# Mutations in a minibinder against a Rhizobiaceae methyltransferase family protein

The target was a methyltransferase family protein from Rhizobiaceae.

Target sequence: MERKFIDDYAHLHSSGVYGFGGKHLPEVLPHLMAFNPESLIDYGAGRSRIAERLGKKAGIRDVVAFDPAIPDRATPPNRRFSVVVSFDVLEHIPEEEMDAVLHEMATLAPNALHVIDTRPAKATLSDGRNAHVSQHDEEWWLERLSHFWPGPVPFAMKHGRVGIKTWQNSLPRWRHNMIVQREKIAMKLRKKIGIN

Starting binder: SPVDIFYEEDDDGNLVFEIEIDEDGNIYIYITLDENGGKIHITIIVDEDVNILKVIIKKGDKTYTYEYDGDDDDITFDEIIKLAKKVN

All structures and outcomes here were computed, not measured, and real binding may differ.

## Glu48 to Leu, Asn51 to Asp

In the binder's loop, the Glu48 backbone hydrogen-bonded to target Lys188, and Asn51 to target Lys192. With these mutations, much of the predicted affinity was lost. The candidate had no reliable pose, leaving the cause unclear.

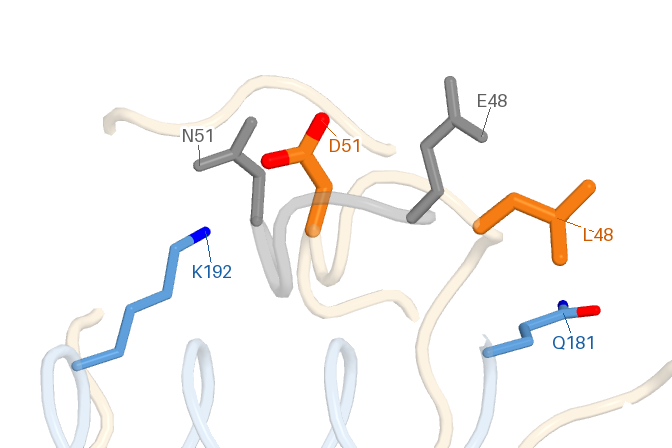
Glu48 to Leu and Asn51 to Asp near Gln181 and Lys192, with old side chains gray, new ones orange and target residues blue. In every panel, a dashed line is a polar contact in that particular model; the discussion ignores those that don't recur across predictions.

## Phe6 to Asp, Glu48 to Asp

Phe6, on the binder's first strand, lay against target Arg182, while Glu48 made its backbone bond. Against the starting design, still the best so far, this candidate was at a predicted disadvantage. Asp48 kept the bond. Asp6 formed salt bridges with target Lys57 and Arg182 but sat near target Glu183, so repulsion and the missing ring may have outweighed them.

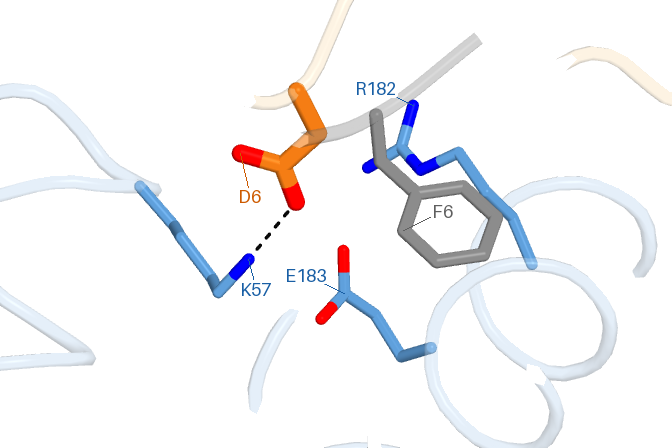
Phe6 to Asp with target Lys57, Arg182 and Glu183.

## Ile5 to Ser, Ile29 to Leu, Val50 to Tyr

Ile5 had no steady contact, and Ile29, on the third strand, touched target Leu189. Loop residue Val50 met target Lys188, Leu189 and Lys192. This candidate was predicted to bind more strongly and became the best design so far.

Ser5 grazed target Arg182, while Leu29 and Tyr50 kept their packing partners. The pose shifted: the binder gave up target Trp174 and Met178, but its Glu9 backbone reached target Arg190 and its Asp11 reached target Arg49 and Arg53. The new placement may explain the gain, though no single mutation could be credited.

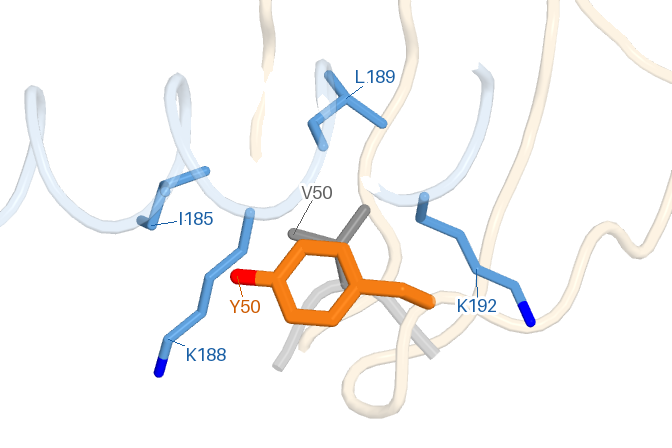
Val50 to Tyr with target Lys188, Leu189 and Lys192.

## Phe6 to Trp, Val55 to Ile

Phe6 now rested on target Arg182 and Ile185, while Val55, on the fifth strand, had no steady contact. Together the mutations improved predicted binding, and both were carried forward in the best design so far. Trp6 kept the same partners and Ile55 gained none. The larger ring plausibly covered the arginine and isoleucine better, although an indirect effect of Ile55 remained possible.

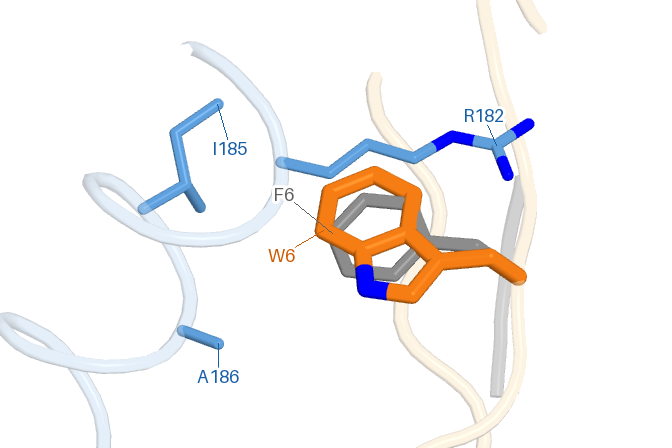
Phe6 to Trp with target Arg182, Ile185 and Ala186.

## Gly13 to Pro, Asp73 to Val, Phe77 to Leu

In the binder's loops, Gly13 brushed target Lys56 and Asp73 had no steady partner. Phe77, in its helix, lay on target Ile193 and Ile195 and shared a backbone hydrogen bond with Ile193. Predicted affinity fell sharply, and no dependable pose emerged. Proline may have strained the loop, or the short, branched leucine may have fitted the isoleucines poorly.

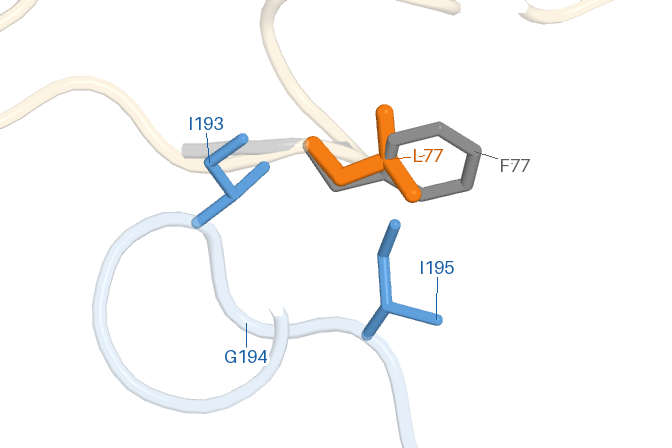
Phe77 to Leu with target Ile193, Gly194 and Ile195.

## Glu8 to Pro, Ile21 to Val, Tyr50 to Phe

Glu8, on the first strand, formed salt bridges with target Lys57 and Arg190 and touched Ala186, close to the like-charged Glu183. Ile21, on the second, met target Ile185, and Tyr50 covered target Lys188 and Leu189. The predicted advantage went heavily to the best design so far. The candidate's placement was uncertain, but proline seemed the likeliest cause, since it removes the charge and disrupts strand pairing.

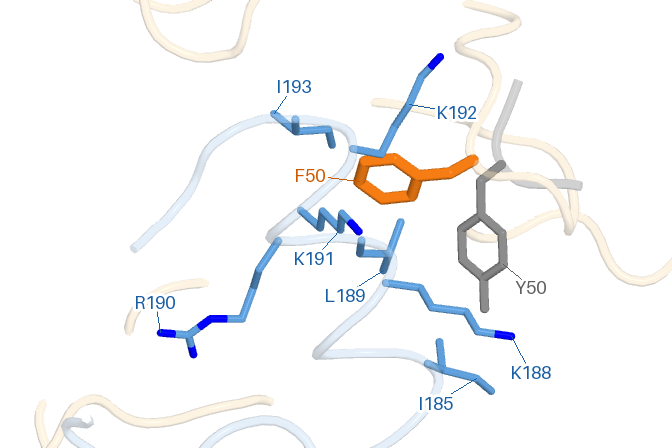
Tyr50 to Phe with target Lys188, Leu189 and Lys192.

## Asp11 to Asn, Phe17 to Gln, Asp72 to Glu

Loop residue Asp11 formed salt bridges with target Arg49, Arg53 and Arg190, and backbone hydrogen bonds with Arg49, Lys56 and Asn196. Phe17, on the second strand, lay against target Arg190 and Ile195, and Asp72 paired with target Lys192. This candidate was predicted to bind far more weakly and found no convincing pose. Polar glutamine may have been a poor substitute for the ring beside Ile195.

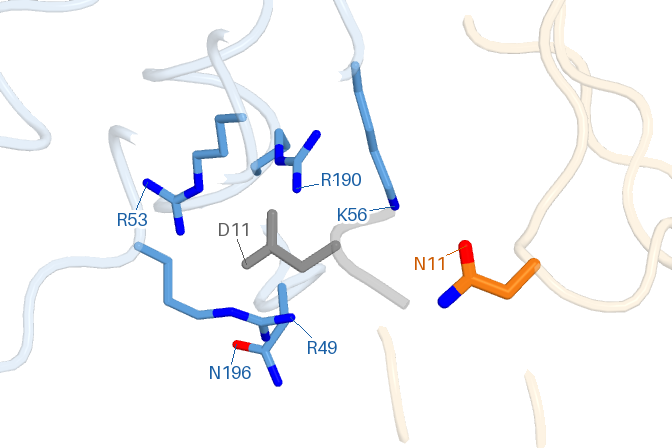
Asp11 to Asn with target Arg49, Arg53 and Arg190.

## Glu8 to Lys, Ile21 to Glu, Leu29 to Lys

Glu8 bridged target Lys57 and Arg190, Ile21 touched target Ile185, and Leu29 only skimmed target Ile193 and Ile195. These mutations severely impaired predicted binding, leaving no trustworthy pose. Lys8 would face positive charges, and the other mutations put charges on a hydrophobic face, so any of them could have contributed.

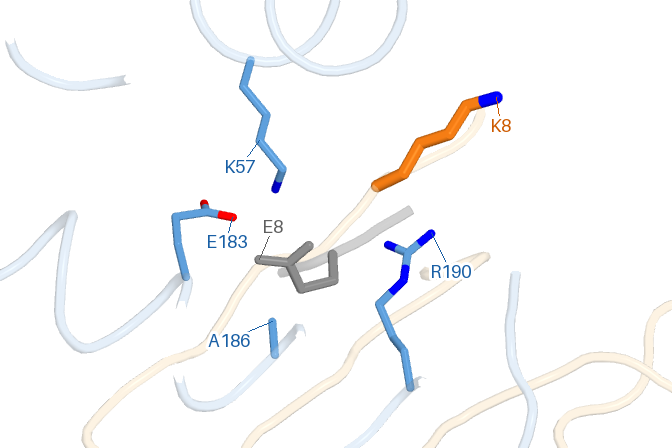
Glu8 to Lys with target Lys57, Glu183 and Arg190.

## Glu9 to Pro, Phe77 to Leu

Glu9 bonded through its backbone to target Arg190, and Phe77 sat on target Ile193 and Ile195. The pair brought a large predicted loss of affinity and an unresolved pose. Proline may have distorted the first strand, but Leu77 had now appeared in both this and an earlier steep loss.

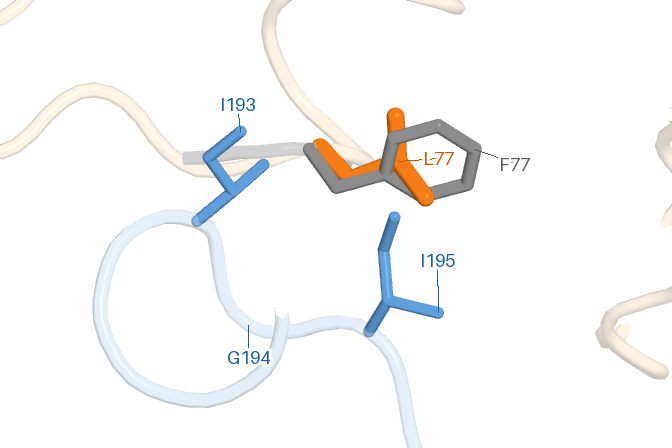
Phe77 to Leu with target Ile193 and Ile195.

## Trp6 to Arg, Asp11 to Ser, Ile27 to Ala

Trp6 covered target Arg182 and Ile185, Asp11 engaged the target's arginine cluster, and Ile27, on the third strand, met target Ile185 and Leu189. The prediction strongly favored the best design so far. No pose was assured, but Arg6 probably repelled Arg182, while the smaller residues would give up polar contacts and packing.

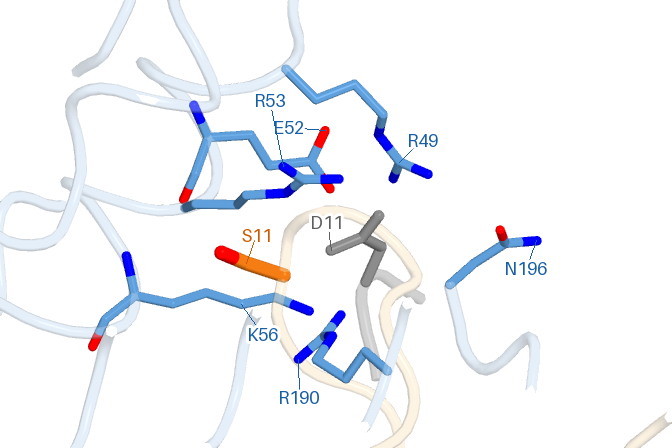
Asp11 to Ser with target Arg49, Arg53 and Arg190.

## Trp6 to Phe, Glu9 to Pro

Trp6 lay on target Arg182 and Ile185, and the Glu9 backbone held target Arg190. This candidate was expected to bind much more weakly and could not be placed reliably. Phenylalanine had supported a pose in earlier designs, which pointed toward proline in the strand.

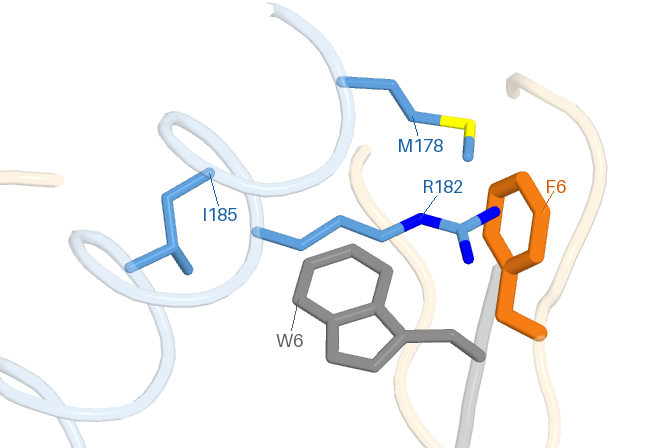
Trp6 to Phe with target Met178, Arg182 and Ile185.

## Glu8 to Pro, Glu9 to Lys

Both glutamates engaged target Arg190, Glu8 by a salt bridge and Glu9 through its backbone, and Glu8 also reached target Lys57. Replacing them greatly impaired modelled binding, and the pose was uncertain. A disturbed strand and added positive charge probably suited this basic patch poorly.

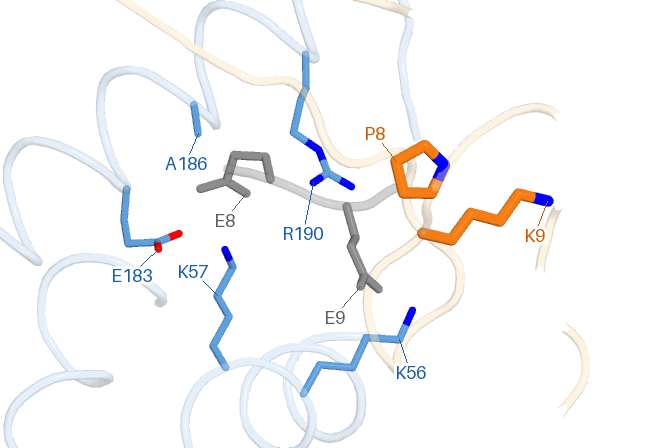
Glu8 to Pro and Glu9 to Lys with target Lys56, Lys57 and Arg190.

## Asp4 to Gln, Asp10 to Asn

Asp4, on the first strand, paired with target Arg182, while loop residue Asp10 lightly touched target Lys56, Arg190, Ile195 and Asn196. Much predicted affinity was lost, along with any dependable pose. Both mutations removed negative charge, which may have weakened attraction to the basic surface.

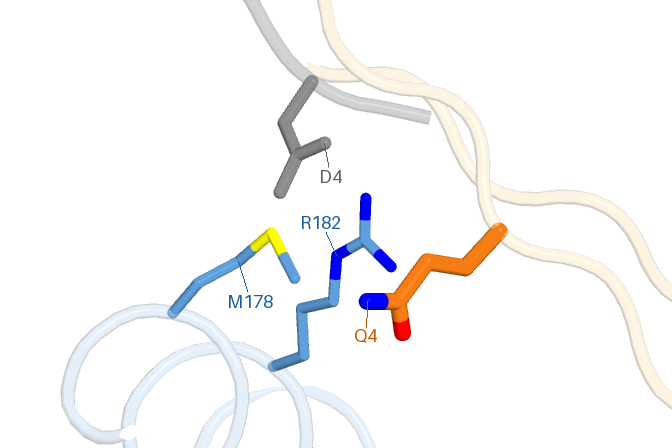
Asp4 to Gln with target Met178 and Arg182.

## Asp12 to Glu, Phe17 to Pro

Loop residue Asp12 formed a salt bridge with target Arg49, and Phe17 rested on target Arg190 and Ile195. The best design so far held a wide predicted advantage, and the candidate lacked a credible pose. Glu12 preserved the charge, so suspicion fell on Pro17, which removed the ring and could break the second strand.

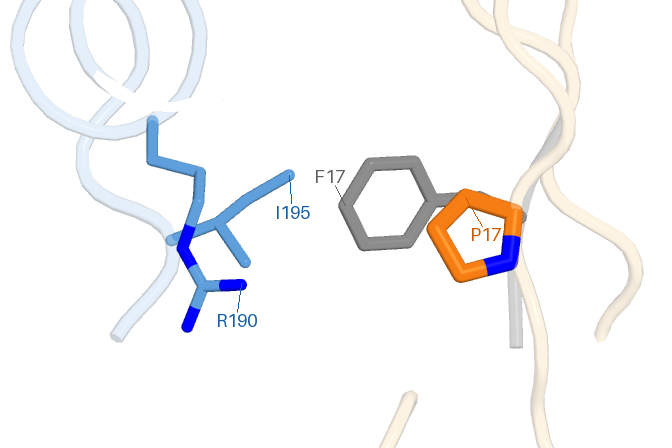
Phe17 to Pro with target Arg190 and Ile195.

## Asp72 to Thr, Phe77 to Met

Asp72 paired with target Lys192, and Phe77 contacted target Ile193 and Ile195. This candidate was predicted to bind about as strongly as the best design so far and was not kept. Met77 preserved the packing and backbone bond, suggesting that a long, flexible hydrophobic chain could replace the ring. Thr72 only grazed Lys192, but binder Asp73 took over that salt bridge. Binder Asp11 lost its bridge to target Arg190.

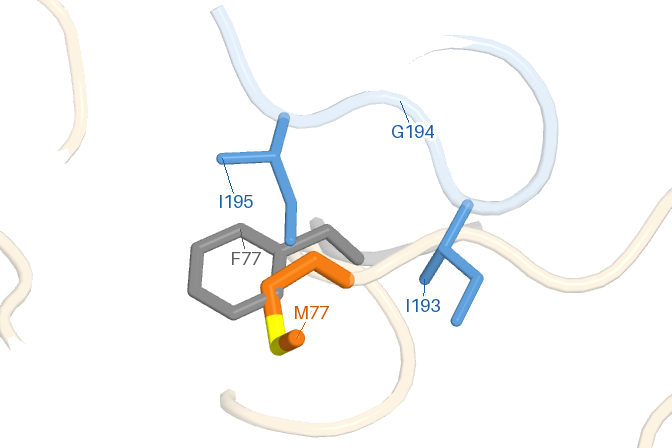
Phe77 to Met with target Ile193, Gly194 and Ile195.

## Glu8 to Asp, Ile21 to Leu, Tyr50 to His

Glu8 reached target Lys57 and Arg190, Ile21 met target Ile185, and Tyr50 covered target Lys188 and Leu189. Together the mutations badly impaired predicted binding. The shorter Asp8 kept Arg190 but lost Lys57, Leu21 made no steady contact, and His50 touched only Lys188. Reach and shape apparently mattered, as each position lost a partner.

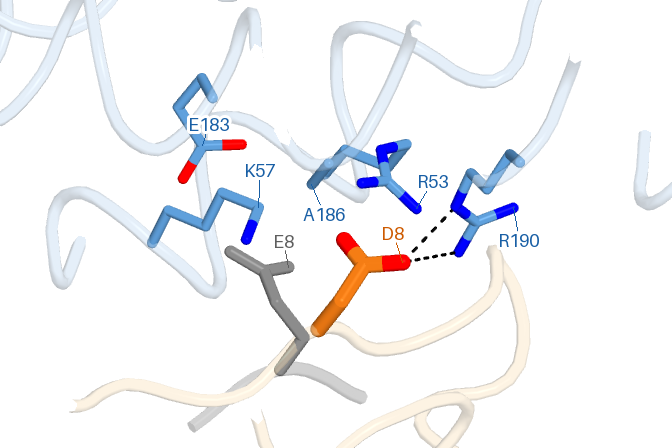
Glu8 to Asp with target Lys57, Glu183 and Arg190.

## Asp11 to Gly, Ile19 to Phe, Asp72 to Asn

Asp11 held its polar network, Ile19, on the second strand, touched target Ala186 and Leu189, and Asp72 paired with target Lys192. Predicted affinity dropped steeply. Phe19 added target Arg182 and Ile185, but Gly11 retained only glancing contacts and Asn72 had no steady partner. Binder Trp6 moved from Ile185 toward target Ile179 and Glu183, while binder Asp12 lost its salt bridge and Phe77 its backbone bond. The extra packing apparently could not offset these losses.

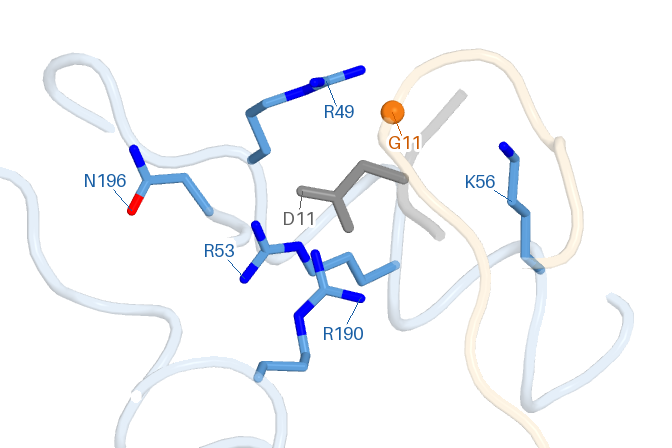
Asp11 to Gly with target Arg49, Arg53 and Lys56.

## Asp11 to Asn, Ile44 to Val, Ile52 to Pro

Asp11 bridged the target's arginines, Ile44, on the fourth strand, brushed target Ile193, and loop residue Ile52 lay on target Lys192. The mutations had essentially no effect on predicted binding and were not kept. Asn11 preserved the backbone bonds and hydrogen-bonded to target Arg53 and Arg190, while binder Asp12 gained a bond to target Asn196. Val44 and Pro52 made only light contact. Hydrogen bonds thus seemed able to replace charge at position 11, making Gln17 a likelier cause of the earlier loss with Asn11.

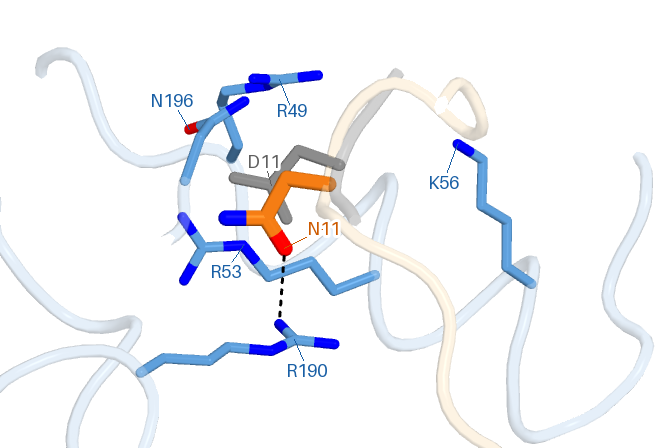
Asp11 to Asn with target Arg53, Arg190 and Asn196.

## The final design

The best design overall carried Ile5 to Ser, Phe6 to Trp, Ile29 to Leu, Val50 to Tyr and Val55 to Ile. It was predicted to bind far better than the start, with a confidently modelled interface.

Final binder: SPVDSWYEEDDDGNLVFEIEIDEDGNIYLYITLDENGGKIHITIIVDEDYNILKIIIKKGDKTYTYEYDGDDDDITFDEIIKLAKKVN

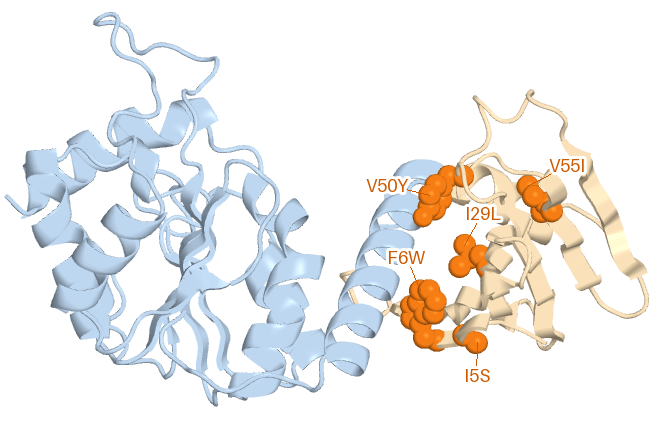
The final complex, with the target pale blue, the binder pale orange and side chains that differ from the start as orange spheres.

## What the predictions favored

The predictions favored a hydrophobic sheet against the target helix carrying Ile185, Ala186 and Leu189, with isoleucine at binder positions 19, 21 and 27. Aromatic residues flanked it: Trp6 on target Arg182 and Ile185, Phe17 on target Arg190 and Ile195, and Tyr50 on target Lys188 and Leu189. Binder position 77 suited phenylalanine or methionine against target Ile193 and Ile195.

The target's basic residues favored acidic partners: Asp4 for Arg182, the long Glu8 for Lys57 and Arg190, Asp12 for Arg49, and an aspartate at 72 or 73 for Lys192. Binder position 11 accepted aspartate or asparagine beside target Arg53 and Arg190.

The predictions argued against proline in the first two strands, positive charge at binder positions 6 and 8, leucine at 77, and smaller or polar replacements on the hydrophobic face. Every candidate combined mutations, so these preferences remained inferences.